Shaping a minibinder for a bacterial DUF3368 protein

A surface that mixes hydrocarbon side chains, charged groups and exposed backbone poses a problem for any partner, which must cover the greasy parts while compensating the polar ones for the water they lose. The target here, a bacterial DUF3368 domain-containing protein, presented such a surface, built mostly from helices. All structures and changes in binding described here were computed, with none measured in the laboratory.

Target sequence: MKLVSNTSPLIFLSKLQALPLLHKCFEEIYIPQAVQHELGDLIVPKTIQLKAVSMAGQQFVLGAMGRLHAGELEAMALAQELQADYICLDDLPARRKAQRLGLSVIGTVGVLQLAYRSGHLPAQTFHRYLDNLTQTHGMYLSAKILLKLKQALQDAH

Starting minibinder, 67 residues: MSEREREFAELYARAMREMAGGPLSDRQARRLLEMIGPSDFESAEDYRGYMAALREVAPPGFFERLQ

The binder's first helix ran from the target's R95 and V109 toward its L153, while the second helix and the following loop lay along target residues I145 to L153. Each trial made one mutation in the best design so far.

In the first trial, the model indicated that E7K weakened the interface. The glutamate, in the binder's first helix, had formed a salt bridge with target R95 and hydrogen bonds to the backbone of G107 and G110. Lysine reversed the charge, and the variant could not be placed reliably.

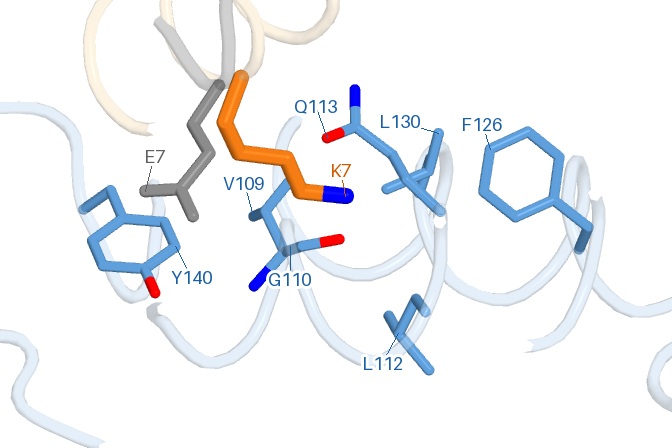
E7K overlaid on the earlier pose, with the old side chain gray, the new one orange and target residues, including V109 and G110, blue. Here and below, any dashes link polar atoms that lie close in one sampled model; the description keeps to bonds found in a majority of the models.

Applied to the best design so far, L11E disfavored binding in the prediction. This first-helix leucine had rested against target V109, Y140 and L141. With glutamate no dependable pose emerged, plausibly because burying a charge among those side chains is costly.

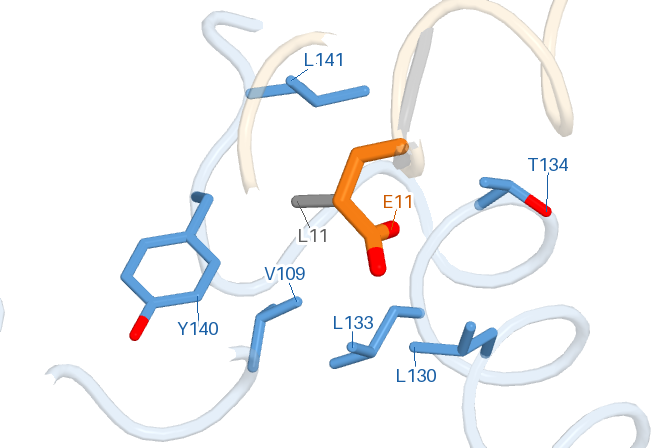
L11E overlaid on the earlier pose, with target V109, Y140 and L141.

Against the same design, E7Y was predicted to make a poorer binder. Tyrosine can form hydrogen bonds, but it is bulky and has no charge to pair with target R95. The binding arrangement became uncertain.

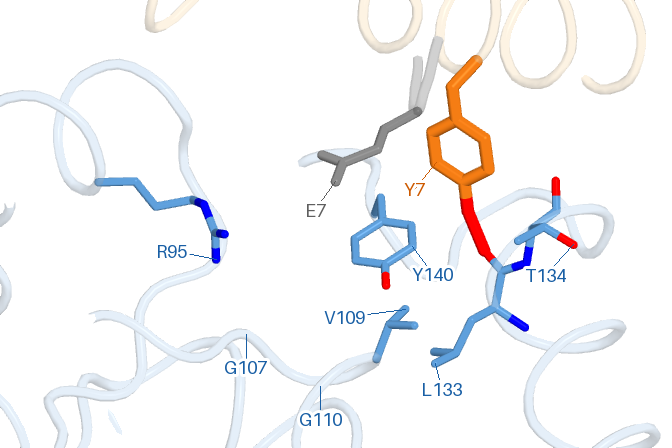
E7Y with target R95, G107, V109 and G110.

What E3R did was reduce predicted binding. This glutamate, near the start of the first helix, had only grazed target V105 and I106, yet arginine left the complex poorly defined. Those slight contacts did not explain the loss.

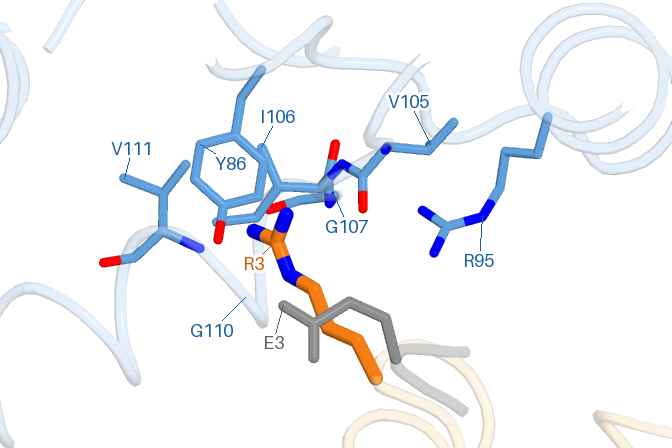
E3R overlaid on the earlier pose, with target Y86, V105 and I106.

According to the model, R6L weakened the interface. Either side chain at this first-helix position merely brushed target Q113. Elsewhere, binder R14 lost its hydrogen bond to the backbone of target H127, and the backbone of binder M19 lost one to target Q154, suggesting an indirect effect.

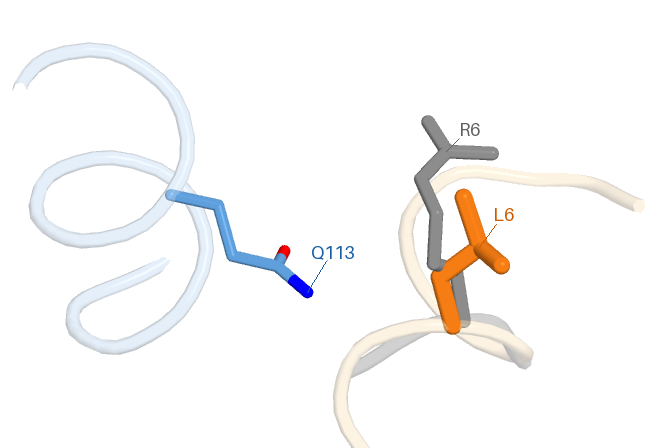
R6L with target Q113.

Introduced into the best design so far, E7R was computed to disfavor binding. No trustworthy pose was found. Like lysine, arginine put a positive charge where the glutamate had paired with target R95.

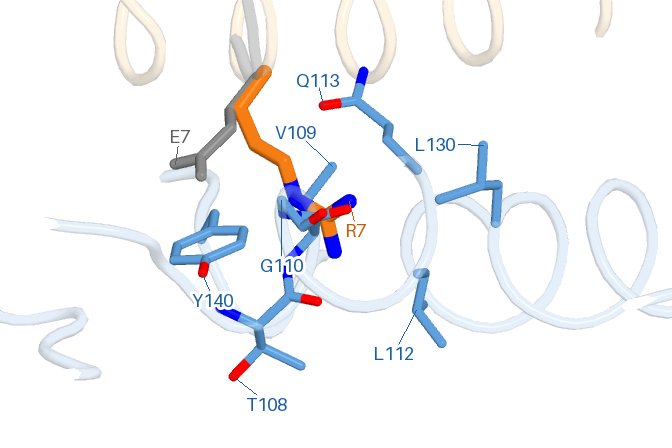
E7R overlaid on the earlier pose, with target V109, G110 and Q113.

Compared with the best design so far, L11M was predicted to bind less well. Methionine kept the position hydrophobic, but the binder could no longer be positioned with confidence. Together with L11E, this suggested that the patch at target V109 and L141 suited leucine's branched shape as well as its greasiness.

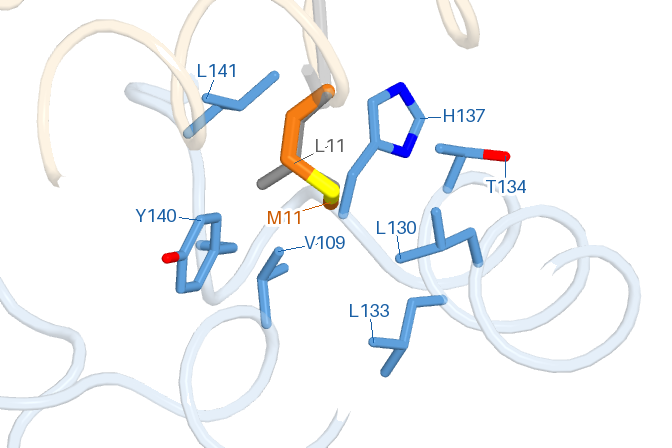
L11M with target V109, Y140 and L141.

The effect of E7L was to reduce modelled binding, again without a credible pose. Basic, aromatic and aliphatic replacements had now all fared worse, pointing to a shared cause: loss of the carboxylate that engaged target R95 and the nearby backbone.

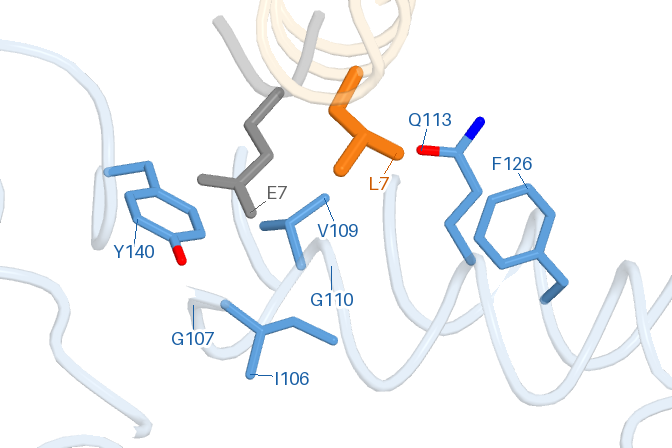
E7L with target G107, V109 and G110.

The model found that R6V weakened the interface, and it could not settle where the binder sat. The arginine's faint contact with target Q113 offered little explanation, although both hydrophobic replacements had now fared worse.

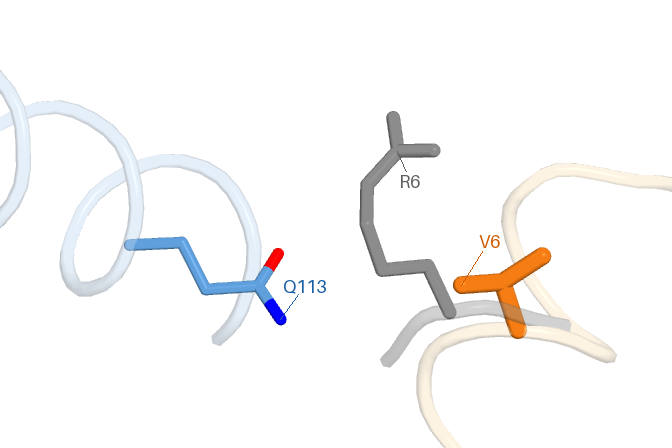
R6V with target Q113.

Applied to the best design so far, still the starting sequence, F8L favored predicted binding and was carried forward. The first-helix phenylalanine had leaned on target L141, whereas leucine only skimmed Y140 and L141. Binder E3 gained a salt bridge with target R117, while binder R14 stopped packing against target H127. The smaller side chain may have let the helix settle differently.

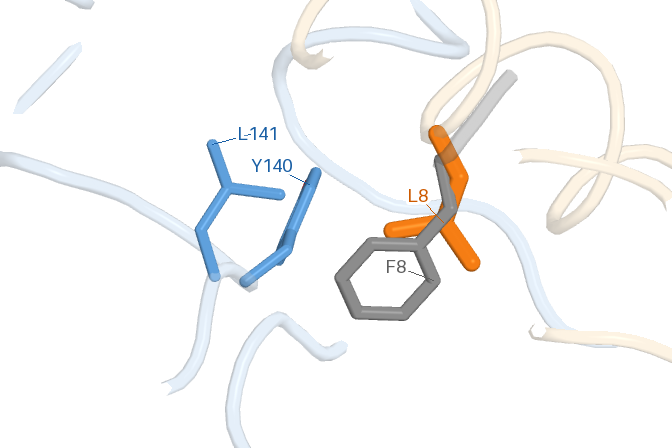
F8L with target Y140 and L141.

Against the F8L design, R4L was predicted to make a far better binder, and it too was kept. The first-helix arginine had held its positive charge close to target R95, whereas leucine nestled against target Q99 and V105. Relief of repulsion and new packing probably both helped, even though binder E7 now lay near the like charge of target D90.

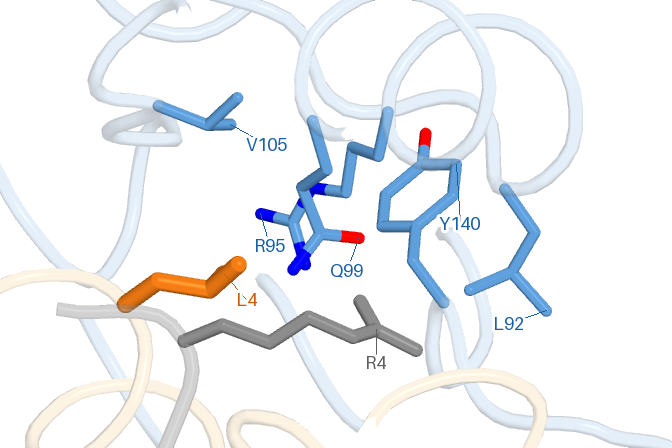
R4L with target R95, Q99 and V105.

What I36Q did was sharply reduce predicted binding. The isoleucine, in the loop after the second helix, had lain against target K148 and L149. Glutamine gave no reliable pose, perhaps because its amide was a poor match for leucine and the hydrocarbon stem of lysine.

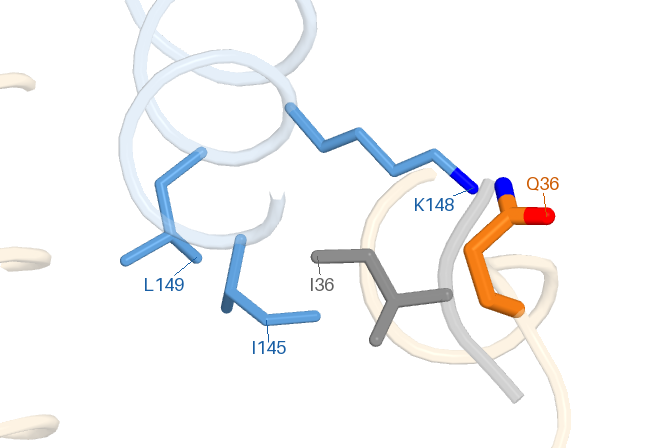
I36Q overlaid on the earlier pose, with target I145, K148 and L149.

In the model, D46E left the interface about as strong as before, and it was not kept. The third-helix aspartate had scarcely reached target Q99, while the longer glutamate formed a salt bridge with target R96. Binder R27, however, lost its hydrogen bond to the backbone of target H157, which may have offset any gain.

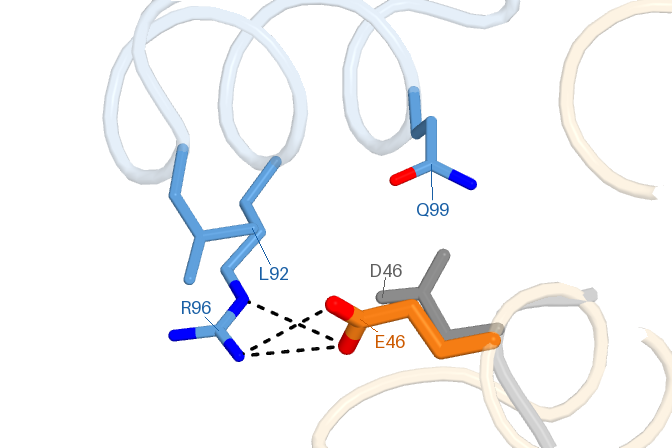
D46E with target L92, R96 and Q99.

Made in the best design so far, M19G was computed to disfavor binding. The methionine, at the far end of the first helix, had covered target L149, K150, L153 and Q154, with a hydrogen bond from its backbone to Q154. Glycine kept only a glancing contact with L153, and binder L4 and M16 also lost packing. The missing side chain and glycine's low helix propensity could both have contributed.

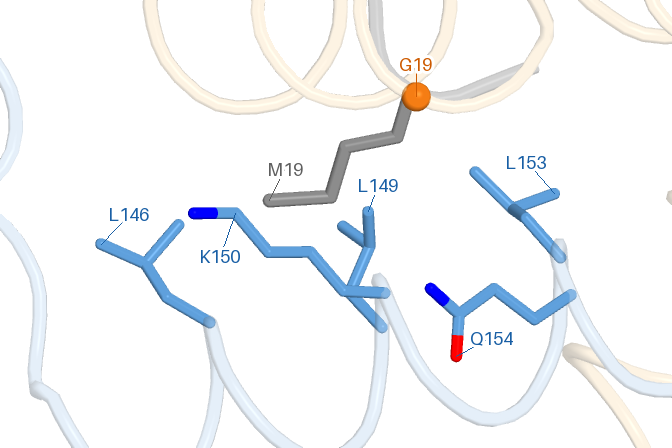
M19G with target L149, K150, L153 and Q154.

Set against the best design so far, E42K was predicted to yield a poorer binder. This loop glutamate had lain along target R96 and formed a salt bridge with it, while lysine found no lasting partner. New contacts along the first helix, accompanied by other losses there, apparently did not repay the broken charge pair.

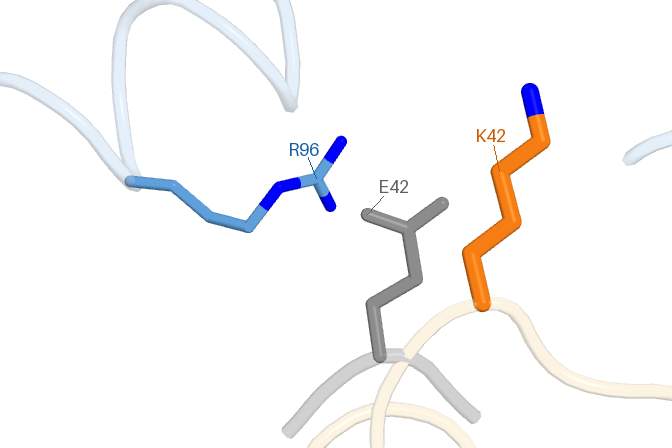
E42K with target R96.

The effect of E45F was a large drop in predicted binding. The third-helix glutamate had hydrogen-bonded to target Q99, which phenylalanine hardly touched. Binder E3 and R6 also lost contacts, so removing this polar link may have disturbed the wider fit.

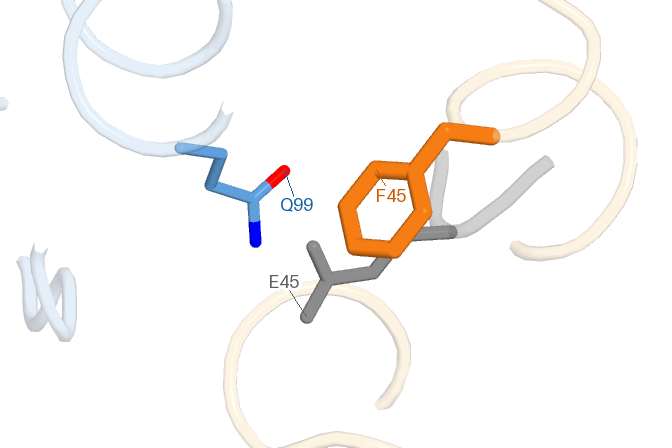
E45F with target Q99.

The model indicated that Q28L greatly weakened the interface. The second-helix glutamine had both touched target L153 and hydrogen-bonded to its backbone. Leucine packed against L153 and A156 but could not make that bond, and binder L4, M16 and M19 lost contacts. Extra hydrophobic contact seemed a poor substitute for a directional bond.

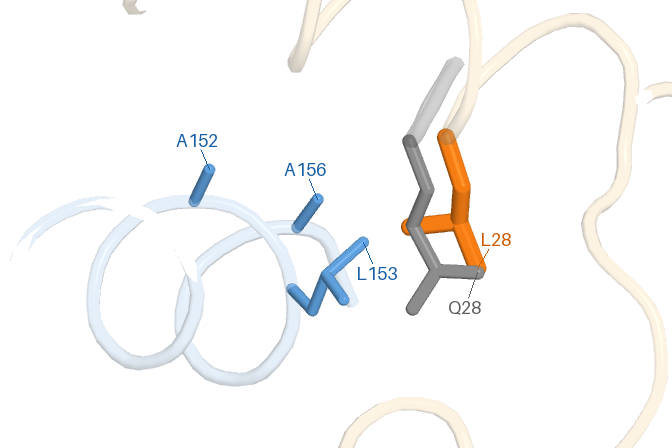
Q28L with target A152, L153 and A156.

Applied to the best design so far, M16F strongly disfavored modelled binding. The first-helix methionine had spanned target L149 and L153, whereas phenylalanine met only L149. Binder L4, R6 and E7 lost contacts too, as though the rigid ring had shifted the helix.

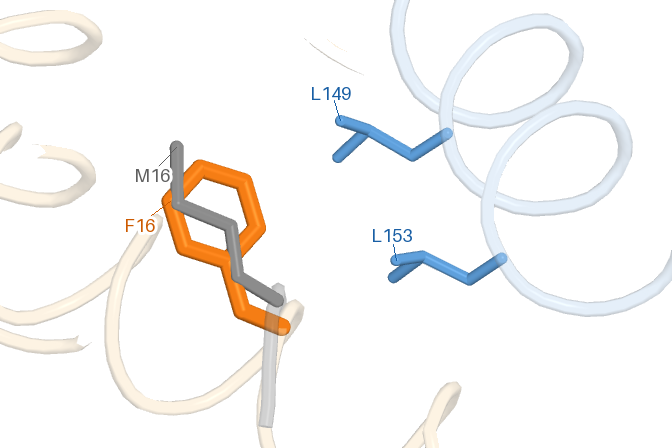
M16F with target L149 and L153.

Against the best design so far, M19F was predicted to bind about equally well, and it was not adopted. Phenylalanine preserved the methionine's contacts and added target L146, while binder R27 lost its hydrogen bond to the backbone of target H157. Taken with M19G, this suggested that the position needed hydrophobic bulk but tolerated different shapes.

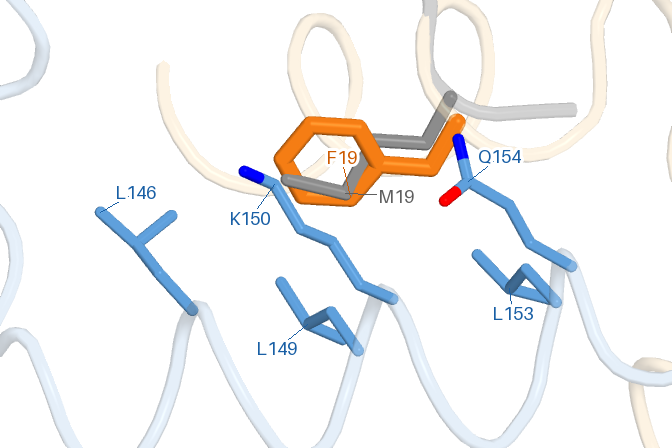
M19F with target L146, L149, K150, L153 and Q154.

The best design overall was F8L+R4L, predicted to bind far better than the starting design, with a confidently modelled interface.

Final sequence: MSELERELAELYARAMREMAGGPLSDRQARRLLEMIGPSDFESAEDYRGYMAALREVAPPGFFERLQ

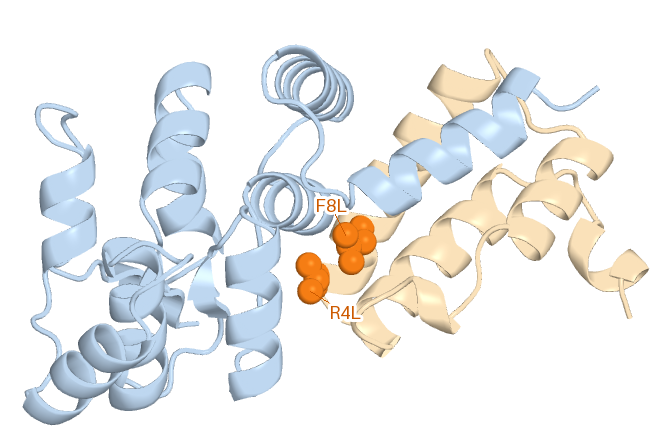
The final complex, with the target pale blue, the binder pale orange and the side chains changed by F8L+R4L as orange spheres.

The predictions favored a binder that answered the target's arginines with acidic side chains. Binder E7, paired with target R95 and bonded to nearby backbone, outperformed every replacement tried, and glutamate was preferred to lysine at binder position 42, opposite target R96. The largest gain came at binder position 4, where leucine replaced an arginine close to target R95. An added salt bridge was no guarantee of improvement, as D46E showed.

Hydrophobic positions on the binder were sensitive to shape. The predictions favored leucine at 11 against target V109 and L141, and leucine over phenylalanine at 8. Along the target helix bearing L149 and L153, they favored methionine at binder position 16, methionine or phenylalanine at 19, and isoleucine at 36.

The changes most worth avoiding, by prediction, were a ring at binder position 16, a polar amide at 36, and hydrophobic replacements for the binder's hydrogen-bonding Q28 and E45. Binder E3 and R6 were also better left alone, although their initial contacts gave little sign that they mattered.